The target was the Rap1a immunity protein domain-containing protein from Bosea sp. BK604.

Target sequence: MRRWLALAGFVAVMVTATSARAEMAAKLWLERYDAAGDGKPVYEIQIRSIENGISWVQASLKTEKTICPPGNLVLQDKQIVSILREASRRNPDIADAPLGAALFYSLRGVFPCDKR

Starting antibody Fv, with heavy (HC) and light (LC) chains each numbered sequentially: VH: EVQLQESGPSLVKPSQTLSLTCSVTGDSITSGHWSWIRKFPGNKLEYMGYIYDDGGTDYHPSLKSRISITRDTSKNQYYLQLNSVTTEDTATYYCASSGLKVWGAGTTVTVSS VL: DIVLTQSPATLSVTPGDSVSLSCRASQSVDLLLHWYQQKSHESPRLLIKYANTLMSGIPSRFSGSGSGTDFTLSINSVETEDFGMYFCQQSISEGPTFGGGTKLEIK

The two are predicted to dock like this:
């Protein structure tokens, strides 16, 4: 009974929330960020979390990593947003990509590894 | 919903300027990216450039010296100018929406004396 | 420029066959590889974006796979409406490029 009540409540929340967030294109995300006013920190937490995930995966790839920032660089949340925005402006396929993919391609463009 | 239609001359003389119009319906050209692509005889496709939602442009490096893409937001139209054409510019010209999702029907331009 | 090499140049098949079309990039394009169909006297139609994302309205018999430099467009059980030209396109660099195309024709 406890599991089924939690599942029923979780399914209702998940149906309304997960589909919209998981597939949001970078262009739409940026539009909502620009319109968010006092809500901007929620967007900044989201993009920071995605950047953290990308960074952890890149660290595990050793010589196969494709994003090579300067060794002691720490990006601010607004810098991550700026990287996404400029890449999306210059490349329509980044603008139309799901947010996570768009950020990955944006970071690769700004911080390429040698010969990659 | 989104529809694009190319218009302009079908014949242009060498050394002249090729001018084409793309008329857009179903969306505003102040939203997204709007592109020009051409297809040469022999089925080779070449991406030419695009115009941003704010009017900025980005051109293929091989064309930067002769290409201009402009727009008229009041008519919901954008334009291609290609200067100093040669017979090698003979192609079918397409306009296309952001991400090349929707293409116009194409207009064939022959460059000949 | 990033060169995209499509093979074979022509593929002759009977309706009902399953086929695979190859696109190879001269350097990595990650997943920024897209597939188009162009039938005679028509404009190109986008089939697949980002190597494997099927566009809305495209039949499920089409699929894409690959990453980096090697990409494949697959058609499971070719239908008569599928004959025509197929192009790959990369968008990782400024100056996107297209492959030379594969002609899918009836045997």
């Amino acid at each position: 009974m406890r599991r089924w009540l939690a599942l029923a409540g979780f399914v209702a929340v998940m149906v309304t929330a997960t589909s919209a967030r998981a597939e949001m294109a970078a262009k739409l995300w940026l539009e909502r960020y620009d319109a968010a006013g006092d809500g901007k920190p929620v967007y900044e937490i989201q993009i920071r979390s995605i950047e953290n995930g990308i960074s952890w995966v890149q660290a595990s790839l050793k010589t196969e990593k494709t994003i090579c920032p300067p060794g002691n660089l720490v990006l601010q949340d607004k810098q991550i947003v700026s990287i996404l925005r400029e890449a999306s402006r210059r490349n329509p396929d980044i603008a139309d990509a799901p947010l996570g993919a768009a950020l990955f391609y944006s970071l690769r463009g700004v911080f390429p590894c040698d010969k990659r | 919903e989104v529809q694009l239609q190319e218009s302009g001359p079908s014949l242009v003389k060498p050394s002249q300027t090729l001018s084409l119009t793309c008329s857009v319906t179903g969306d505003s050209i102040t939203s997204g990216h709007w592109s020009w692509i051409r297809k040469f005889p022999g089925n080779k496709l070449e991406y030419m450039g695009y115009i941003y939602d704010d009017g900025g442009t980005d051109y293929h490096p091989s064309l930067k010296s002769r290409i201009s893409i402009t727009r008229d937001t009041s008519k919901n139209q954008y334009y291609l100018q290609l200067n100093s054409v040669t017979t090698e510019d003979t192609a079918t010209y397409y306009c296309a929406s952001s991400g090349l999702k929707v293409w116009g029907a194409g207009t064939t331009v022959t460059v000949s004396s | 420029d990033i060169v995209l090499t499509q093979s074979p140049a022509t593929l002759s098949v009977t309706p009902g066959d399953s086929v695979s079309l190859s696109c190879r990039a001269s350097q990595s394009v990650d997943l920024l590889l897209h597939w188009y169909q162009q039938k005679s006297h028509e404009s190109p139609r986008l089939l697949i974006k980002y190597a494997n994302t099927l566009m809305s309205g495209i039949p499920s018999r089409f699929s894409g796979s690959g990453s980096g430099t090697d990409f494949t467009l697959s058609i499971n059980s070719v239908e008569t409406e599928d004959f025509g030209m197929y192009f790959c396109q990369q968008s990782i660099s400024e100056g996107p490029t297209f492959g030379g195309g594969t002609k899918l024709e009836i045997k």

All structures and outcomes below were computed predictions, and none was confirmed by experiment.

The first design carried LC S91Y in CDR-L3. LC Ser91 had hydrogen-bonded to target Asp93 and rested against it, while its backbone bonded to target Asn91. In this mutant, predicted target binding was greatly diminished, and the starting Fv remained the incumbent. No reliable pose emerged; probably the aromatic ring could not fit where the small hydroxyl had met the carboxylate.

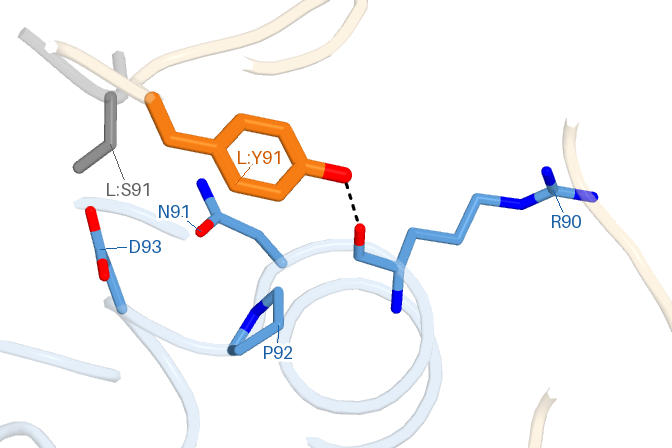
LC S91Y beside target Asn91, Pro92 and Asp93, with the old side chain gray, the new one orange and target residues blue. These views use one predicted model apiece and draw its polar contacts as dashes; the discussion ignores those that don't recur across predictions.

The next design combined HC G99M with LC D30N. HC Gly99, in CDR-H3, had grazed target Pro92, Asp93 and Asp96, while LC Asp30, in CDR-L1, had leaned on target Arg108 in a salt bridge. All told, the variant was predicted to bind far more weakly and was dropped. It could not be placed with confidence. Methionine may have crowded the interface, but the two effects were not separated.

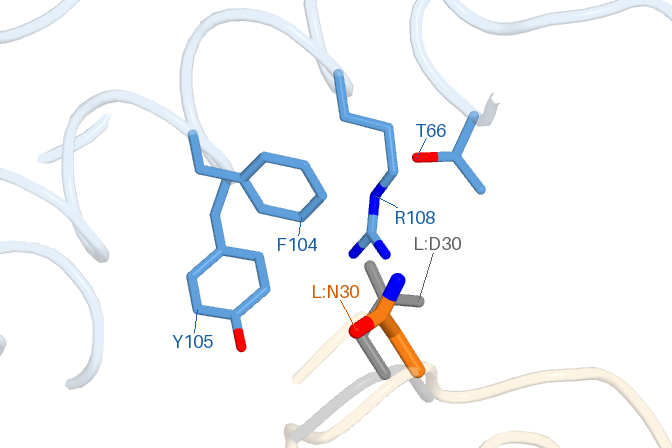
LC D30N with target Thr66, Phe104, Tyr105 and Arg108.

LC D30R reversed the charge of the same aspartate that paired with target Arg108. As a variant of the incumbent, it was modelled as a much weaker binder and was set aside. Its position on the target was uncertain. A long, positive side chain beside the target's arginine plausibly brought both repulsion and crowding.

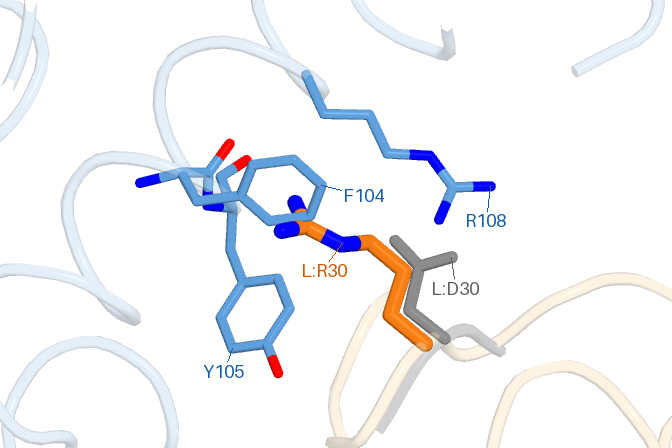
LC D30R laid onto the earlier design's pose, near target Phe104, Tyr105 and Arg108.

LC L31V and LC Y50F came together. LC Leu31, in CDR-L1, had brushed target Tyr105; LC Tyr50, in CDR-L2, had lain against target Asp93 and Ala97 and hydrogen-bonded to their backbone. With these on the binder, computed binding was sharply down versus the incumbent, and neither was kept. No convincing complex formed. Phenylalanine's lack of a hydroxyl was a likely cause, although the valine could also have contributed.

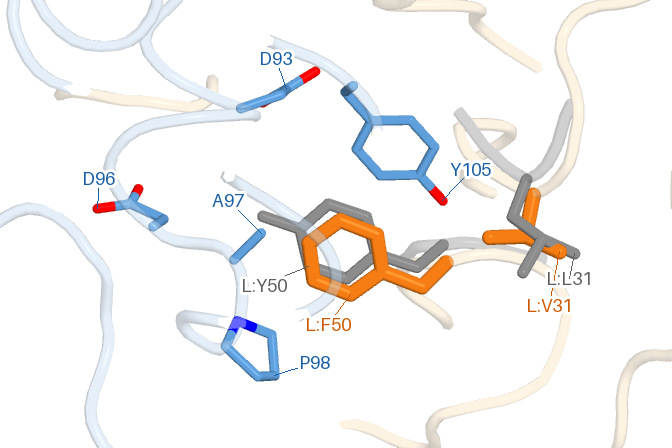
LC Y50F and L31V laid onto the earlier design's pose, with target Asp93, Ala97 and Tyr105.

LC D30G removed the side chain that bridged to target Arg108. The mutant's predicted target binding was enhanced, and it became the incumbent. The glycine only skimmed target Tyr105 and Arg108, but Tyr105 gained a hydrogen bond from the LC Leu31 backbone and packing from LC Ile92. LC His34 stopped packing against target Asp93. Glycine's small size and flexibility may have let CDR-L1 settle closer, outweighing the lost salt bridge.

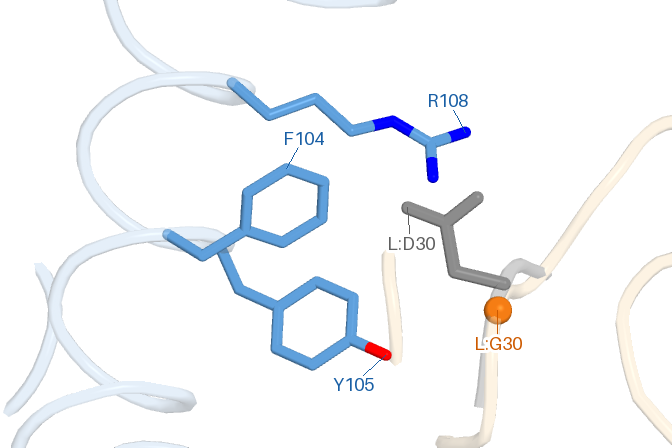
LC D30G with target Phe104, Tyr105 and Arg108.

HC S98Y enlarged a CDR-H3 serine that had only just reached target Pro92. Overall, the variant was expected to bind more weakly, so the serine stayed. The tyrosine did pack against that proline, and LC His34 regained its packing with target Asp93. These added contacts did not explain the decline.

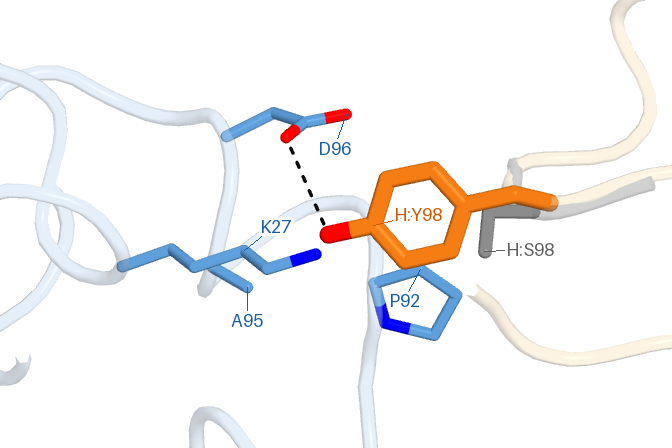
HC S98Y with target Lys27, Pro92, Ala95 and Asp96.

LC S28D and LC L31M were paired in CDR-L1. Both old residues had hydrogen-bonded through their backbones, LC Ser28 to target Arg108 and LC Leu31 to target Tyr105. Relative to the incumbent, this design was a far stronger predicted binder and took its place. The backbone bonds persisted, and LC Asp28 added a salt bridge to target Arg108. HC Tyr52 gained a hydrogen bond to target Arg89 and lost its packing against target Arg90. The new charge pair seemed the likeliest explanation, but neither replacement was tested alone.

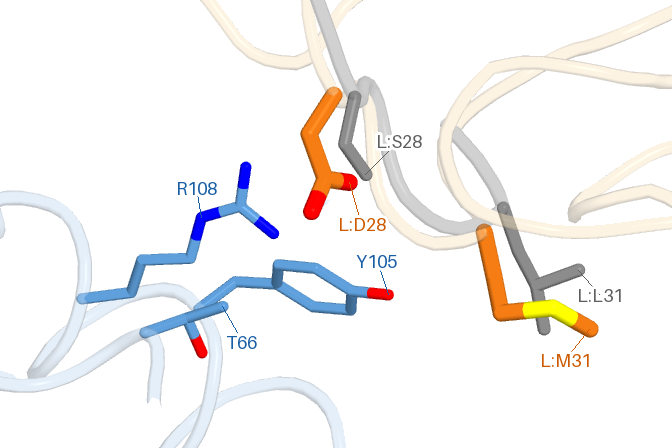
LC S28D and L31M with target Thr66, Tyr105 and Arg108.

HC H33Q replaced a CDR-H1 histidine that had hydrogen-bonded to the backbone of target Arg89 and sat against target Pro92. Predicted binding was flat versus the incumbent, which was retained. Glutamine reproduced both interactions, though HC Tyr52 lost its bond to target Arg89. A polar side chain of similar reach apparently served as well as the ring.

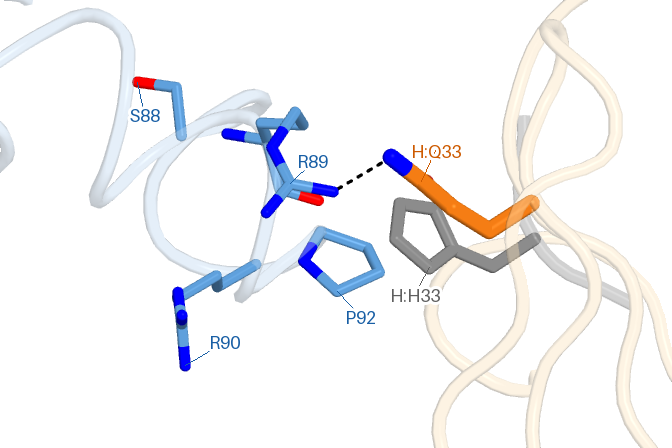
HC H33Q with target Ser88, Arg89, Arg90 and Pro92.

LC Y50N put a short amide in place of the tyrosine that bonded to and covered target Asp93 and Ala97. In this mutant, modelled target binding was severely diminished, and the tyrosine was kept. Asparagine made no lasting contact with the target. HC Tyr52 traded its bond to target Arg89 for packing against Arg90, and LC Leu32 met target Asp93. The amide was probably too short to reach the target backbone and too small to replace the ring's surface.

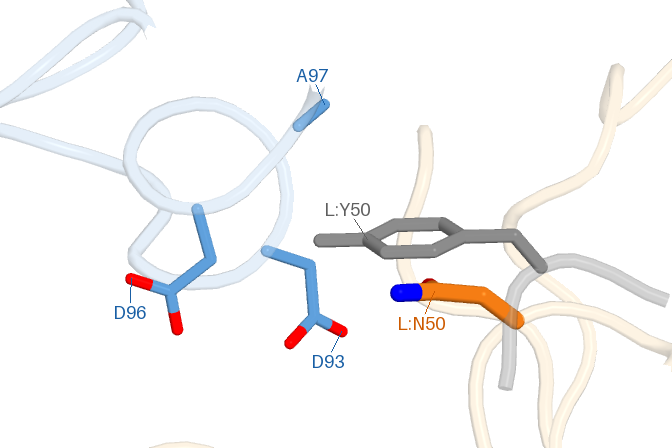
LC Y50N with target Asp93, Asp96 and Ala97.

HC G56D added an acid in CDR-H2, where glycine had made no consistent target contact. On balance, the variant was predicted to bind about as well and was not adopted. The aspartate likewise stayed clear of the target, which probably explained the result. Nearby, target Arg89 gained a salt bridge with HC Asp54 and lost its hydrogen bond with HC Tyr52.

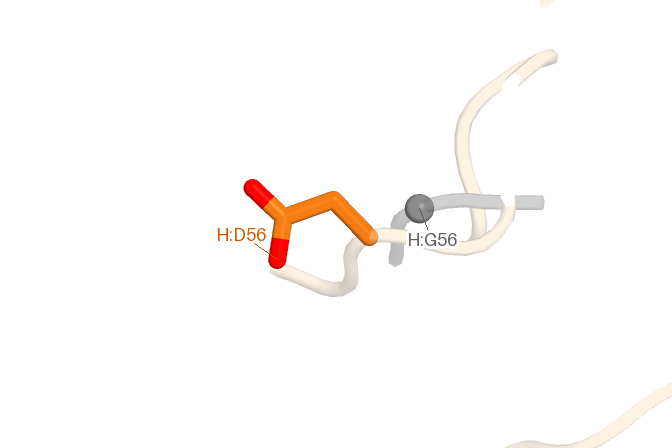
HC G56D, with no target residue close enough to be drawn.

HC D54Q neutralized a CDR-H2 aspartate that had paired with target Arg89 in the starting Fv but had no stable partner in the incumbent. The variant was an about equally effective binder in the prediction, and the incumbent stood. Glutamine found no partner either, suggesting that this position contributed little.

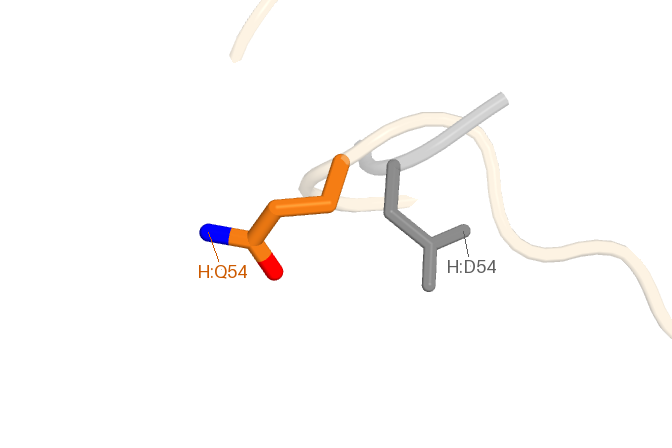
HC D54Q, with no target residue within drawing distance.

LC K49R altered a framework lysine, just before CDR-L2, that had formed a salt bridge with target Asp93. With this replacement, computed binding was up versus the incumbent, and the design succeeded it. Arginine bridged to both target Asp93 and Asp96 and packed against the latter. HC Tyr52 exchanged its bond to target Arg89 for packing against Arg90. The broad guanidinium group probably spanned the neighbouring carboxylates better than lysine's compact ammonium group.

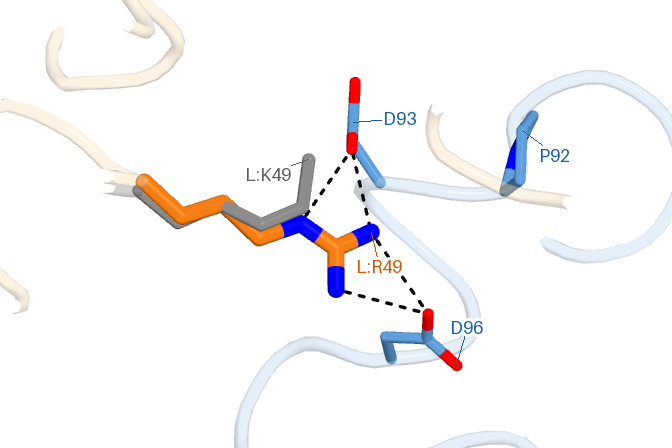
LC K49R with target Pro92, Asp93 and Asp96.

HC H33Q was then made in this new incumbent, where the histidine still contacted target Pro92 and the Arg89 backbone. The mutant's predicted target binding was essentially preserved, and the histidine stayed. Glutamine kept the proline contact but bonded to the backbone of target Arg90 instead. HC Tyr50 lost its own bond there, while HC Ser98 gained packing with target Pro92. The exchanges seemed to cancel.

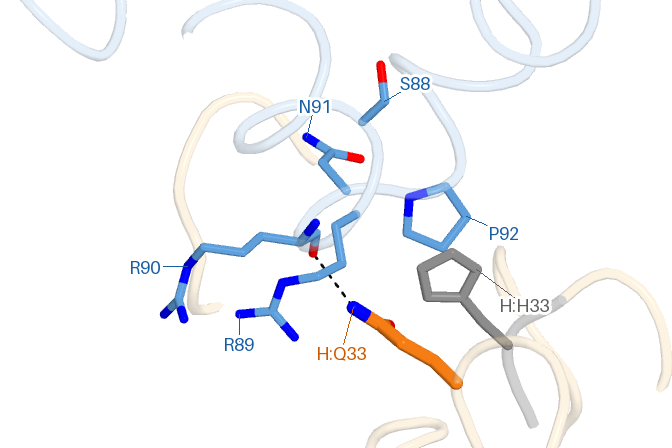
HC H33Q with target Arg89, Arg90, Asn91 and Pro92.

LC H34T was combined with LC R49Y. LC His34, in CDR-L1, had hydrogen-bonded to and pressed against target Asp93, and LC Arg49 had paired with target Asp93 and Asp96. Taken together, the replacements were predicted to make binding much weaker and were discarded. No trustworthy pose was obtained. The target's acidic patch had presumably lost both a positive charge and a well-placed hydrogen-bond donor, though the share of each was unknown.

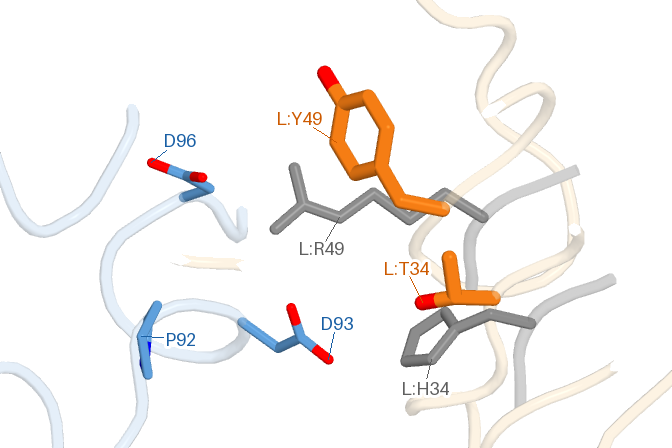
LC R49Y and H34T with target Pro92, Asp93 and Asp96.

HC G32D accompanied LC Y50K. HC Gly32, in CDR-H1, had no persistent target contact, whereas LC Tyr50 still lay on target Asp93 and Ala97 and bonded to their backbone. Compared with the incumbent, the variant was a far weaker modelled binder and was not carried forward. Its placement was unresolved. A flexible lysine probably could not stand in for the ring and hydroxyl, even near acidic residues, but an effect of HC Asp32 could not be excluded.

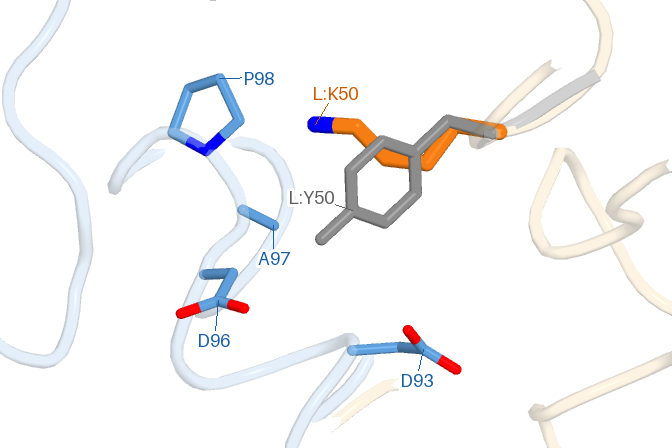
LC Y50K laid onto the earlier design's pose, with target Asp93, Asp96, Ala97 and Pro98.

HC D54Q was repeated in the current incumbent, where the aspartate lightly touched target Arg89. Expected binding was about level with the incumbent's, so the aspartate remained. Glutamine held no regular contact, again suggesting a peripheral position.

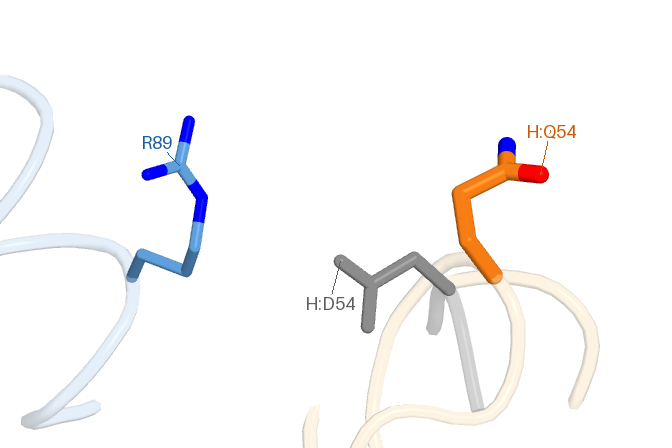
HC D54Q with target Arg89.

The best design carried LC S28D, D30G, L31M and K49R. It was predicted to bind far more strongly than the starting Fv, with a confidently modelled interface.

Final sequence: VH: EVQLQESGPSLVKPSQTLSLTCSVTGDSITSGHWSWIRKFPGNKLEYMGYIYDDGGTDYHPSLKSRISITRDTSKNQYYLQLNSVTTEDTATYYCASSGLKVWGAGTTVTVSS VL: DIVLTQSPATLSVTPGDSVSLSCRASQDVGMLLHWYQQKSHESPRLLIRYANTLMSGIPSRFSGSGSGTDFTLSINSVETEDFGMYFCQQSISEGPTFGGGTKLEIK

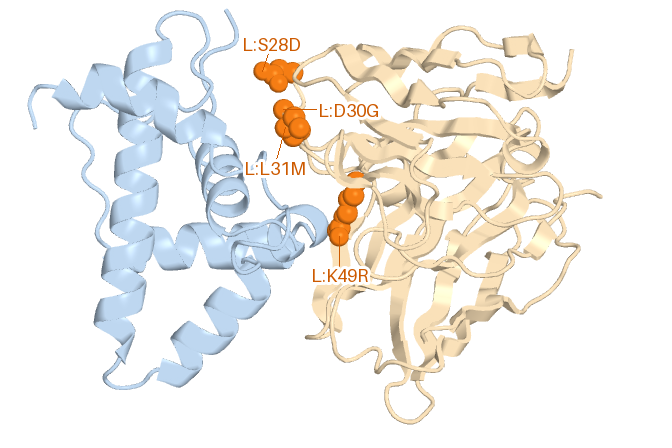
The whole final complex, with the target pale blue, the binder pale orange and side chains that differ from the start as orange spheres.

The predictions favored a binder that surrounded target Asp93 and Asp96 with hydrogen-bond donors and positive charge: arginine at LC 49, histidine at LC 34, a small serine at LC 91 and tyrosine at LC 50 to reach the target backbone. At target Tyr105 and Arg108, they favored glycine at LC 30 and the pair LC Asp28 and Met31, with LC Leu32 and Ile92 supplying hydrophobic packing. HC 33 accepted histidine or glutamine beside target Pro92, and the replacements at HC 54 and 56 mattered little. Other modelled contacts went untested: HC Lys101 paired with target Asp96, HC Asp58 and LC Glu94 paired with target Arg90, and HC Tyr50 and Tyr52 lined the target's Arg89–Arg90 segment.

The predictions disfavored a bulky tyrosine at LC 91 or HC 98, arginine at LC 30 beside target Arg108, and the joint loss of LC His34 and Arg49. They also went against HC G99M combined with LC D30N, and against every design that gave up LC Tyr50.